# Tuning an antibody against barrier-to-autointegration factor

The starting design is an antibody Fv that meets its target mainly through the heavy chain's CDR loops. The target is barrier-to-autointegration factor, a small DNA-binding protein, here from Schizophora flies. All structures and binding outcomes below are computed predictions, not laboratory measurements.

Target: MSETTQIKKYRKFAVPVTDLPGIGNVLGRRLNEAGFYEATDVFAQYLQLRKDAKLFKEWMKHTCNASSKQATDCCNYLDYWCKECL

Starting design: VH: QVQLQESGPGLVKPSETLSVTCTVSGGSISTDGSEWGWIRQPPGKGLEWIGSIIDGILAKYNPSLKSRVTISVDTSKNQFSLKLSSVTAADTAVYYCARASPRFDTIKPYDVSPPIDHWGQGTLVTVSS VL: DIQMTQSPSTLSASVGDSVTITCRASQSVSDYLAWYQQKPGKAPKLLIYKASNLESGVPSRFSGSGSGTEFTLTISSLQPDDFATYYCQQQRVFPLTFGQGTKLEIK

Co-folded model of the target and the binder:
Amino acid sequence: MSETTQIKKYRKFAVPVTDLPGIGNVLGRRLNEAGFYEATDVFAQYLQLRKDAKLFKEWMKHTCNASSKQATDCCNYLDYWCKECL
Amino acid sequence: QVQLQESGPGLVKPSETLSVTCTVSGGSISTDGSEWGWIRQPPGKGLEWIGSIIDGILAKYNPSLKSRVTISVDTSKNQFSLKLSSVTAADTAVYYCARASPRFDTIKPYDVSPPIDHWGQGTLVTVSS
Amino acid sequence: DIQMTQSPSTLSASVGDSVTITCRASQSVSDYLAWYQQKPGKAPKLLIYKASNLESGVPSRFSGSGSGTEFTLTISSLQPDDFATYYCQQQRVFPLTFGQGTKLEIK
């Protein structure tokens, strides 16, 4: 995979965390307070958790008090993006 | 187990592109959530983080290097490379490749980056006319 | 960028001493801080991660503490192998930044 292709894919996540499905203003503020400002920060966490849905959802519940639905919506979007766009 | 080895030319002329490649053995660069990065150390000075790529997918770079730096991955060779363009004498340093792997044995999840748990041997790159 | 400042810059001590190295962050990094040891001509080696967790294989005479903006690395009962340069690194905000180093020298 070329470096140019990786750079273009990364730019899709240079947006506030609230652009991610399942993350509204309340969860977004809690994520900001925990040091997660852009969607790239959340995506990096998903990758560091080895794309494991259970670990990622537990991380969201612990870090920003996400509901099961909020965590699932975000996780499914990141999983879809990895499968369809990478 | 995991081992990292830098390779590349030890001498680069000013204004040219510095290139170093890290060969990884004993593990895969694209499947375990690790960050694969570059740190440099000018002779007799401290450490500077250059950038890293997570899982071969997501790259982050030190803004201090402006747009001069690119990190690329070749998964078929299990290698990742650093290119630094338009070099000057200030870019003379030992260049280390590094792995930072997630730690799941702490109560709190990782925030931004895991600790660097494996370092290459380092390679000196001198920028000289 | 988060500035990491270590003190002292140089520390002289004898085998058997206990020493403390301080690392101060310009803004809170919570407990996301690592300590590394570097001997001349060698790559750094991870000692402590997430402020206080000892890396596997590192002797228990090394310990770390702190959170927020102030952190310490303590080395009890110094051994000859411990004379080296020590770096802290914050791991909370990009760009990742290191302290300037503390050189621990034999007295």

Numbering runs sequentially along each chain, without an antibody numbering scheme. In CDR-H2, heavy-chain I54, I57 and L58 cover a hydrophobic patch around target F43, A44 and L47, while heavy-chain K60 forms a salt bridge with target D41. CDR-H1 hydrogen-bonds to target Q48 and R50, and CDR-H3 rests against target Q48, L49 and H62. This design is the current lead as we begin.

## 1. Heavy-chain L58E and P109L

Together, L58E and P109L presumably make the binder inferior to the current lead. Heavy-chain L58 sits against target Y10, F43 and A44, and P109 against target H62, but the variant has no reliable placement. Burying a charge in a greasy patch could be costly, as could freeing a proline-stiffened loop.

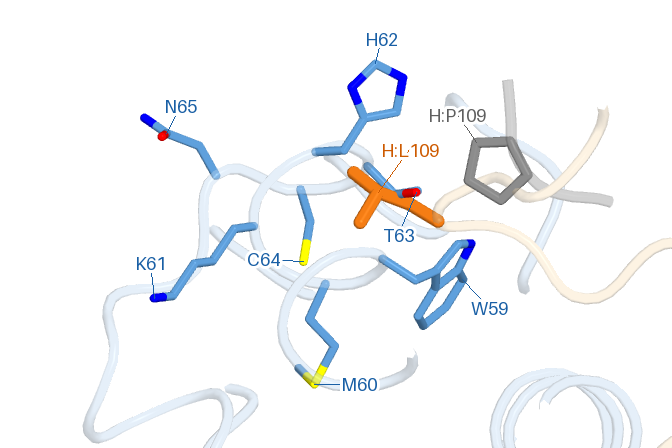
Heavy-chain P109L overlaid on the earlier pose near target W59 and H62, with the old side chain gray, the new one orange and target residues blue. In every panel, a dashed line is a polar contact in that particular model; the text follows the consensus of the predictions, so the two can differ.

## 2. Heavy-chain L58F and V112F

Against the current lead, L58F with V112F likely loses on binding. Heavy-chain V112, in CDR-H3, only grazes target G35 and Q48, and with phenylalanine at both positions the model cannot settle on a pose. The rings are hydrophobic, but either may be too bulky.

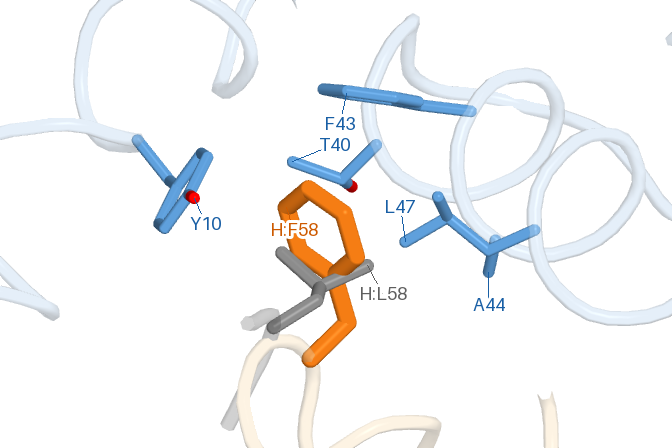
Heavy-chain L58F beside target Y10, F43, A44 and L47.

## 3. Heavy-chain G33D and K60R

With G33D and K60R, the binder is predicted to hold the target more loosely. Heavy-chain G33, in CDR-H1, lies just within reach of target L47, Q48 and R50. Arginine preserves the charge that pairs heavy-chain K60 with target D41, yet no dependable complex emerges. Either its broader tip or the loss of glycine could be responsible.

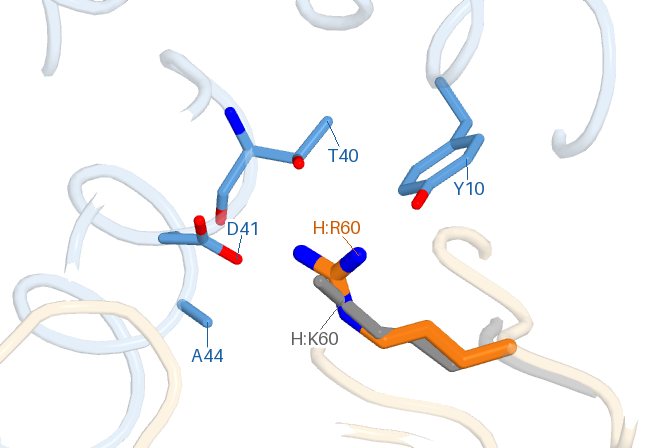
Heavy-chain K60R overlaid on the earlier pose near target T40 and D41.

## 4. Heavy-chain D32K and P102Y

The modelled grip of the D32K and P102Y variant loosens. In the current lead, heavy-chain D32 makes a backbone hydrogen bond with target R50, and P102 leans on target Q48. The variant's position is uncertain. Lysine may repel the arginine, or tyrosine may crowd the glutamine.

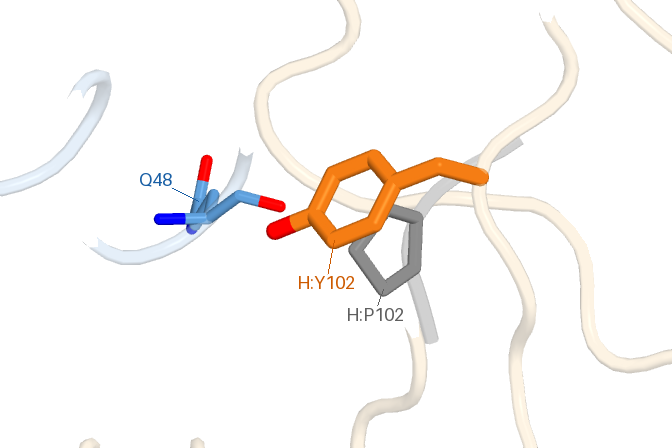
Heavy-chain P102Y beside target Q48.

## 5. Heavy-chain V112I and light-chain R92F

V112I and R92F presumably make the binder far superior to the current lead. Where valine barely reaches, heavy-chain I112 nestles against target Q45, Q48 and L49. In CDR-L3, light-chain R92 skims target E33, A34, G35 and Y37, whereas F92 lies firmly on A34 and G35, small residues that plausibly leave room for a ring.

Heavy-chain D55 also gains contact with target L47, and heavy-chain L58 and K60 with target T40. The credit cannot be divided between the changes, and both carry forward in the new lead.

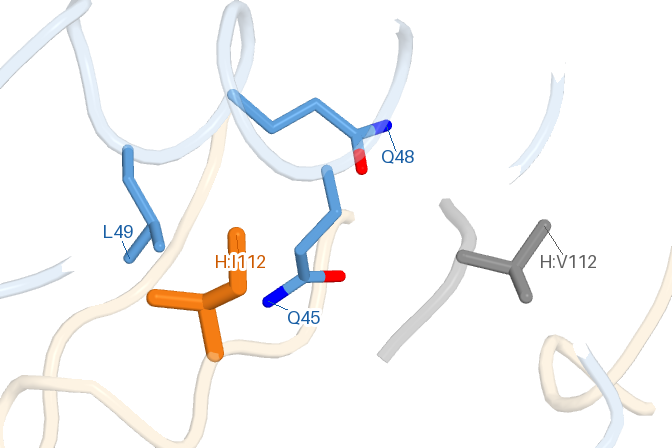
Heavy-chain V112I near target Q45, Q48 and L49, with the earlier binder overlaid on the variant's pose.

## 6. Heavy-chain D32E

D32E likely loses heavily to the current lead on binding. Glutamate keeps the charge and adds just one methylene, yet the model no longer places the antibody convincingly. The original bond to target R50 involves backbone, so the contacts do not explain this. Aspartate may help shape CDR-H1.

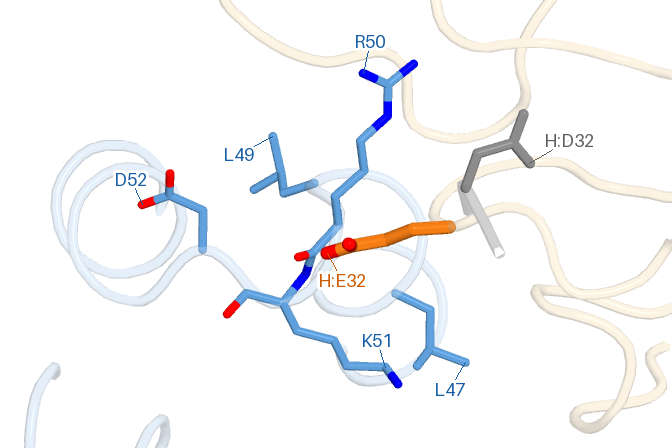
Heavy-chain D32E overlaid on the earlier pose near target R50 and K51.

## 7. Heavy-chain L58M

With L58M, predicted binding is much looser. Leucine now fits against target T40, F43, A44 and L47, while methionine yields no trustworthy pose. Since both are hydrophobic and similar in size, the patch probably prefers leucine's particular branched shape.

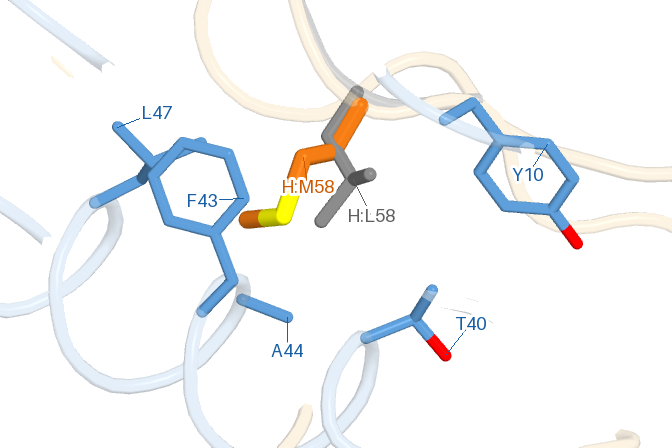
Heavy-chain L58M overlaid on the earlier pose near target T40, F43, A44 and L47.

## 8. Heavy-chain I53T and G56K

The computed grip of the I53T and G56K variant loosens sharply. In CDR-H2, heavy-chain I53 brushes target Q6, and G56 makes a backbone hydrogen bond to it. The variant's docking is unresolved. Either change might disturb the loop that presents the main hydrophobic side chains.

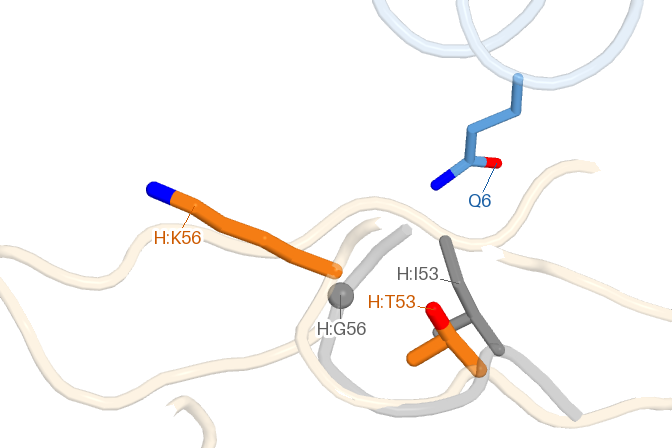
Heavy-chain G56K and I53T near target Q6.

## 9. Heavy-chain P109L and light-chain F92L

P109L and F92L presumably leave the binder far inferior to the current lead. They replace a proline now resting on target L55 and the ring covering target A34 and G35, and no clear pose results. Leucine offers neither proline's rigidity nor phenylalanine's flat face, and either loss could matter.

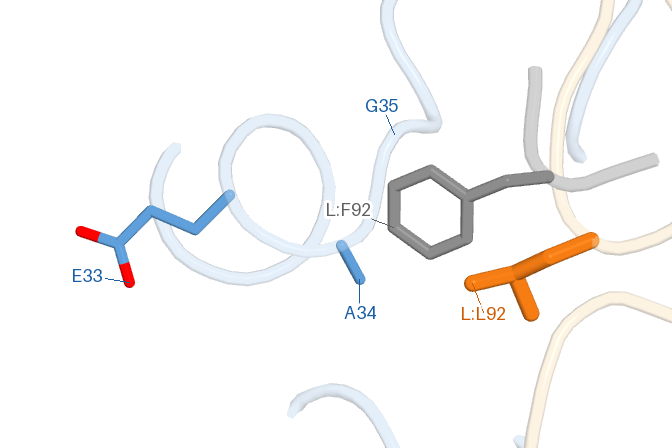
Light-chain F92L beside target E33, A34 and G35.

## 10. Heavy-chain L58I and A59L

Against the current lead, L58I with A59L likely loses by a wide margin. Isoleucine moves the branch point of the side chain lying on target F43 and A44, while neighboring heavy-chain A59 has no consistent target contact. The variant cannot be placed reliably, which again fits a preference for L58, although A59L could also contribute.

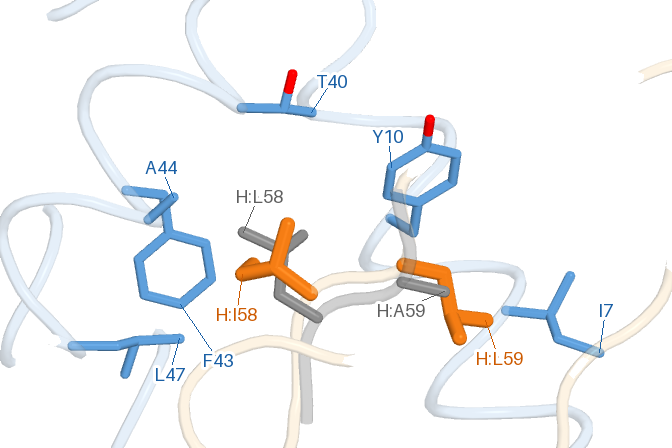
Heavy-chain L58I and A59L overlaid on the earlier pose near target Y10, F43, A44 and L47.

## 11. Heavy-chain K60F

With K60F, the binder is expected to bind far more loosely. Lysine hydrogen-bonds to target T40 and pairs with target D41. Phenylalanine can do neither, and the pose becomes uncertain, suggesting that this polar edge needs a charged partner.

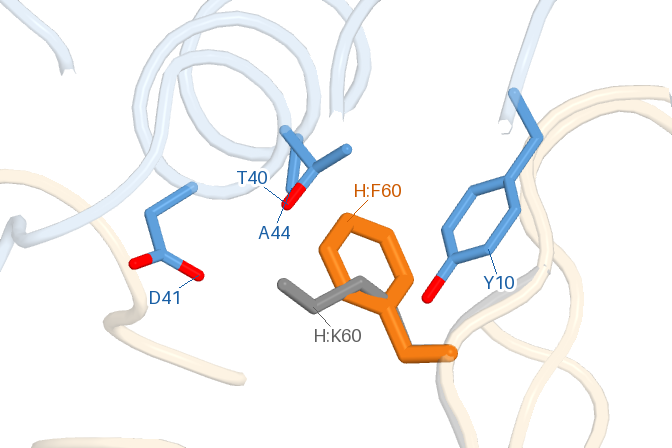
Heavy-chain K60F overlaid on the earlier pose near target T40 and D41.

## 12. Heavy-chain P114Y

The predicted grip of the P114Y variant loosens greatly. This CDR-H3 proline only just reaches target Q48, and tyrosine presses against it more fully, so the contacts alone do not account for the loss. The large ring may be hard for the loop to accommodate.

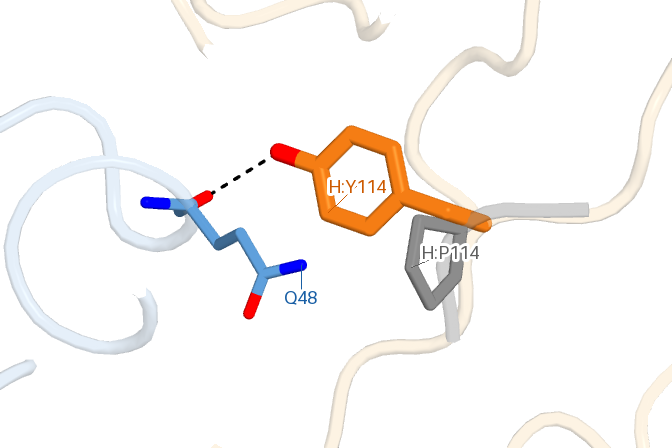
Heavy-chain P114Y beside target Q48.

## 13. Heavy-chain P114V and light-chain F94Y

P114V and F94Y presumably make the binder superior to the current lead. Heavy-chain V114 settles against target Q48, as does heavy-chain I54. Light-chain position 94 stays in light contact, shifting from target D41 and A44 to D41 and Q48.

Compact valine may fit where tyrosine does not, and the new light-chain hydroxyl may suit its polar surroundings. Neither is tested alone, and both join the current lead.

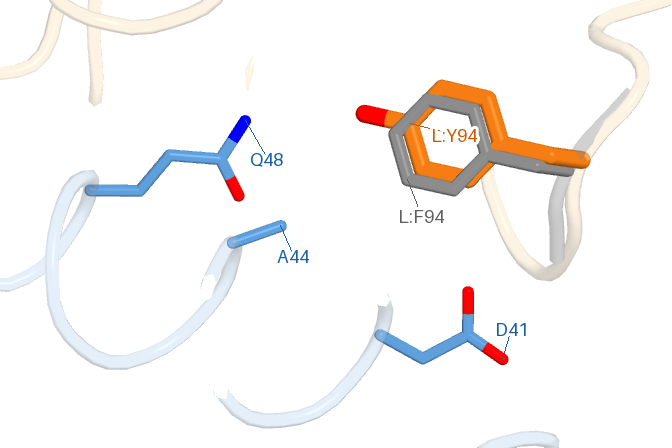
Light-chain F94Y near target D41, A44 and Q48.

## 14. Heavy-chain G33D and light-chain Y94F

G33D with Y94F likely loses badly to the current lead. The antibody adopts a different pose, in which heavy-chain D33 has no lasting target contact. Light-chain F94 lies against target A44, Q45 and Q48 and makes a backbone hydrogen bond with Q45. Those contacts belong to another arrangement, so they say little about which ring suits the original one.

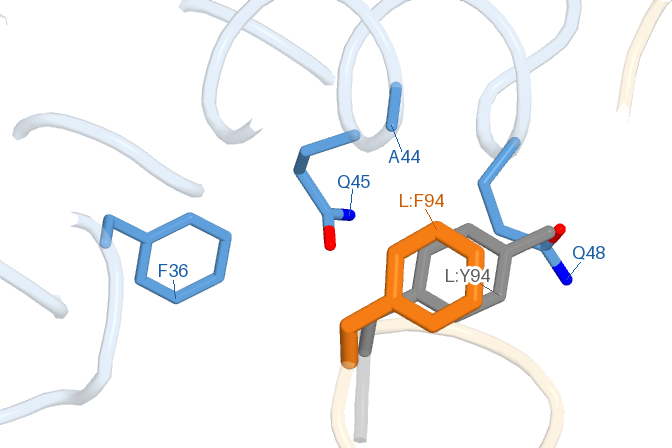
Light-chain Y94F near target A44, Q45 and Q48, with the earlier binder overlaid on the variant's pose.

## 15. Heavy-chain G33E and P102W

With G33E and P102W, modelled binding is looser. Heavy-chain E33 forms a salt bridge with target R50, and W102 extends proline's contact with target Q48 to L47 and R50. However, heavy-chain D32 loses its bond to target R50, heavy-chain I54 leaves target Q48, and heavy-chain F104 leaves target L55. The larger side chains seem to gain contacts at their neighbors' expense.

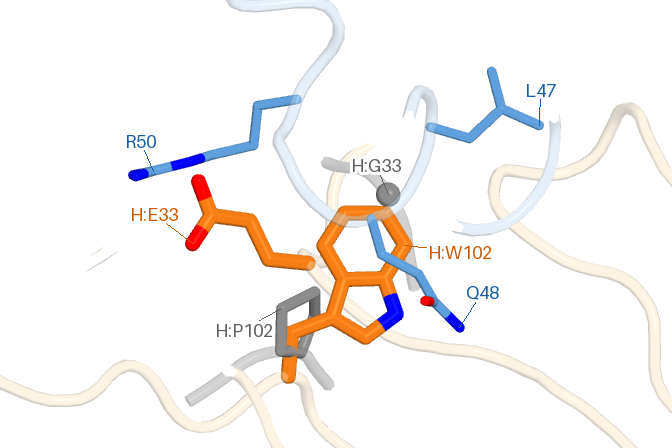
Heavy-chain P102W and G33E beside target L47, Q48 and R50.

## 16. Heavy-chain G56Q and F104R

The predicted grip of the G56Q and F104R variant neither tightens nor loosens appreciably. Heavy-chain Q56 gives up glycine's now faint contact with target Q6. Heavy-chain F104 lies on target L49, R50 and L55. Arginine keeps L55 and hydrogen-bonds to the L49 backbone, but brings positive charge close to R50.

Heavy-chain I57 gains target F43, while heavy-chain D55 loses target L47 and its salt bridge with target K51. Gains and losses may cancel, and neither change is kept.

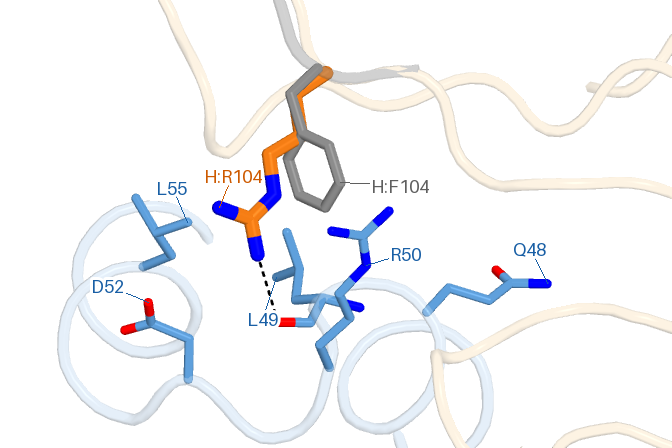
Heavy-chain F104R near target L49, R50 and L55.

## 17. Light-chain V93S

V93S presumably makes the binder superior to the current lead. Valine touches target G35 and Y37, and serine keeps only G35. Heavy-chain I54 also loses target A44, but light-chain Y94 gains a hydrogen bond to target Q48. The smaller side chain may let CDR-L3 settle so that the tyrosine can reach. The change is kept.

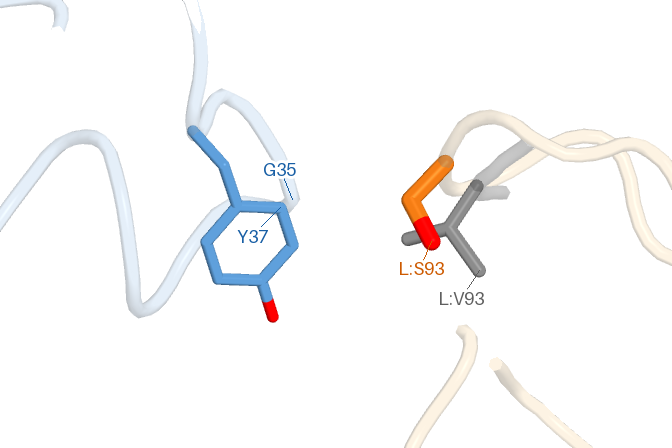
Light-chain V93S beside target G35 and Y37.

## The final design

Candidate 17 is the best overall, combining heavy-chain V112I and P114V with light-chain R92F, V93S and F94Y. It has a confidently modelled interface and is predicted to bind far better than the start.

Final design: VH: QVQLQESGPGLVKPSETLSVTCTVSGGSISTDGSEWGWIRQPPGKGLEWIGSIIDGILAKYNPSLKSRVTISVDTSKNQFSLKLSSVTAADTAVYYCARASPRFDTIKPYDISVPIDHWGQGTLVTVSS VL: DIQMTQSPSTLSASVGDSVTITCRASQSVSDYLAWYQQKPGKAPKLLIYKASNLESGVPSRFSGSGSGTEFTLTISSLQPDDFATYYCQQQFSYPLTFGQGTKLEIK

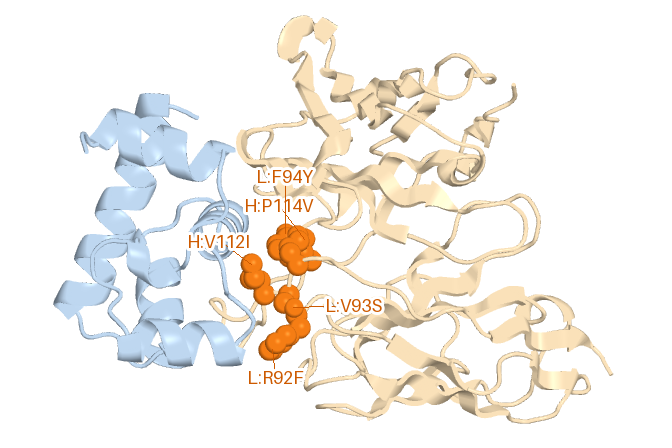
The final complex, with the target pale blue, the binder pale orange and side chains that differ from the start as orange spheres.

## What this target wants

The predictions favor aliphatic side chains over target F43, A44 and L47, supplied by heavy-chain I54, I57 and especially L58. Beside them, heavy-chain K60 provides positive charge for target E38 and D41 and a hydrogen bond to target T40. On the basic loop, heavy-chain D32 and D55 meet target R50 and K51.

Target Q48 is the hub. The models favor surrounding it with modest nonpolar residues, heavy-chain P102, I112 and V114, and hydrogen-bond partners, heavy-chain E35 and light-chain Y94. Heavy-chain F104, P109 and Y110 extend coverage from target L49 to H62. Over target A34 and G35, the favored pairing is aromatic light-chain F92 beside small S93.

The predictions discourage replacing heavy-chain D32, L58 or K60, even conservatively, and putting a bulky ring at heavy-chain 114. Acids at heavy-chain 33, aromatics at heavy-chain 102 and leucine at heavy-chain 109 also fare poorly, though only in paired changes. Extra contacts are no guarantee of better predicted binding, particularly when existing ones are displaced.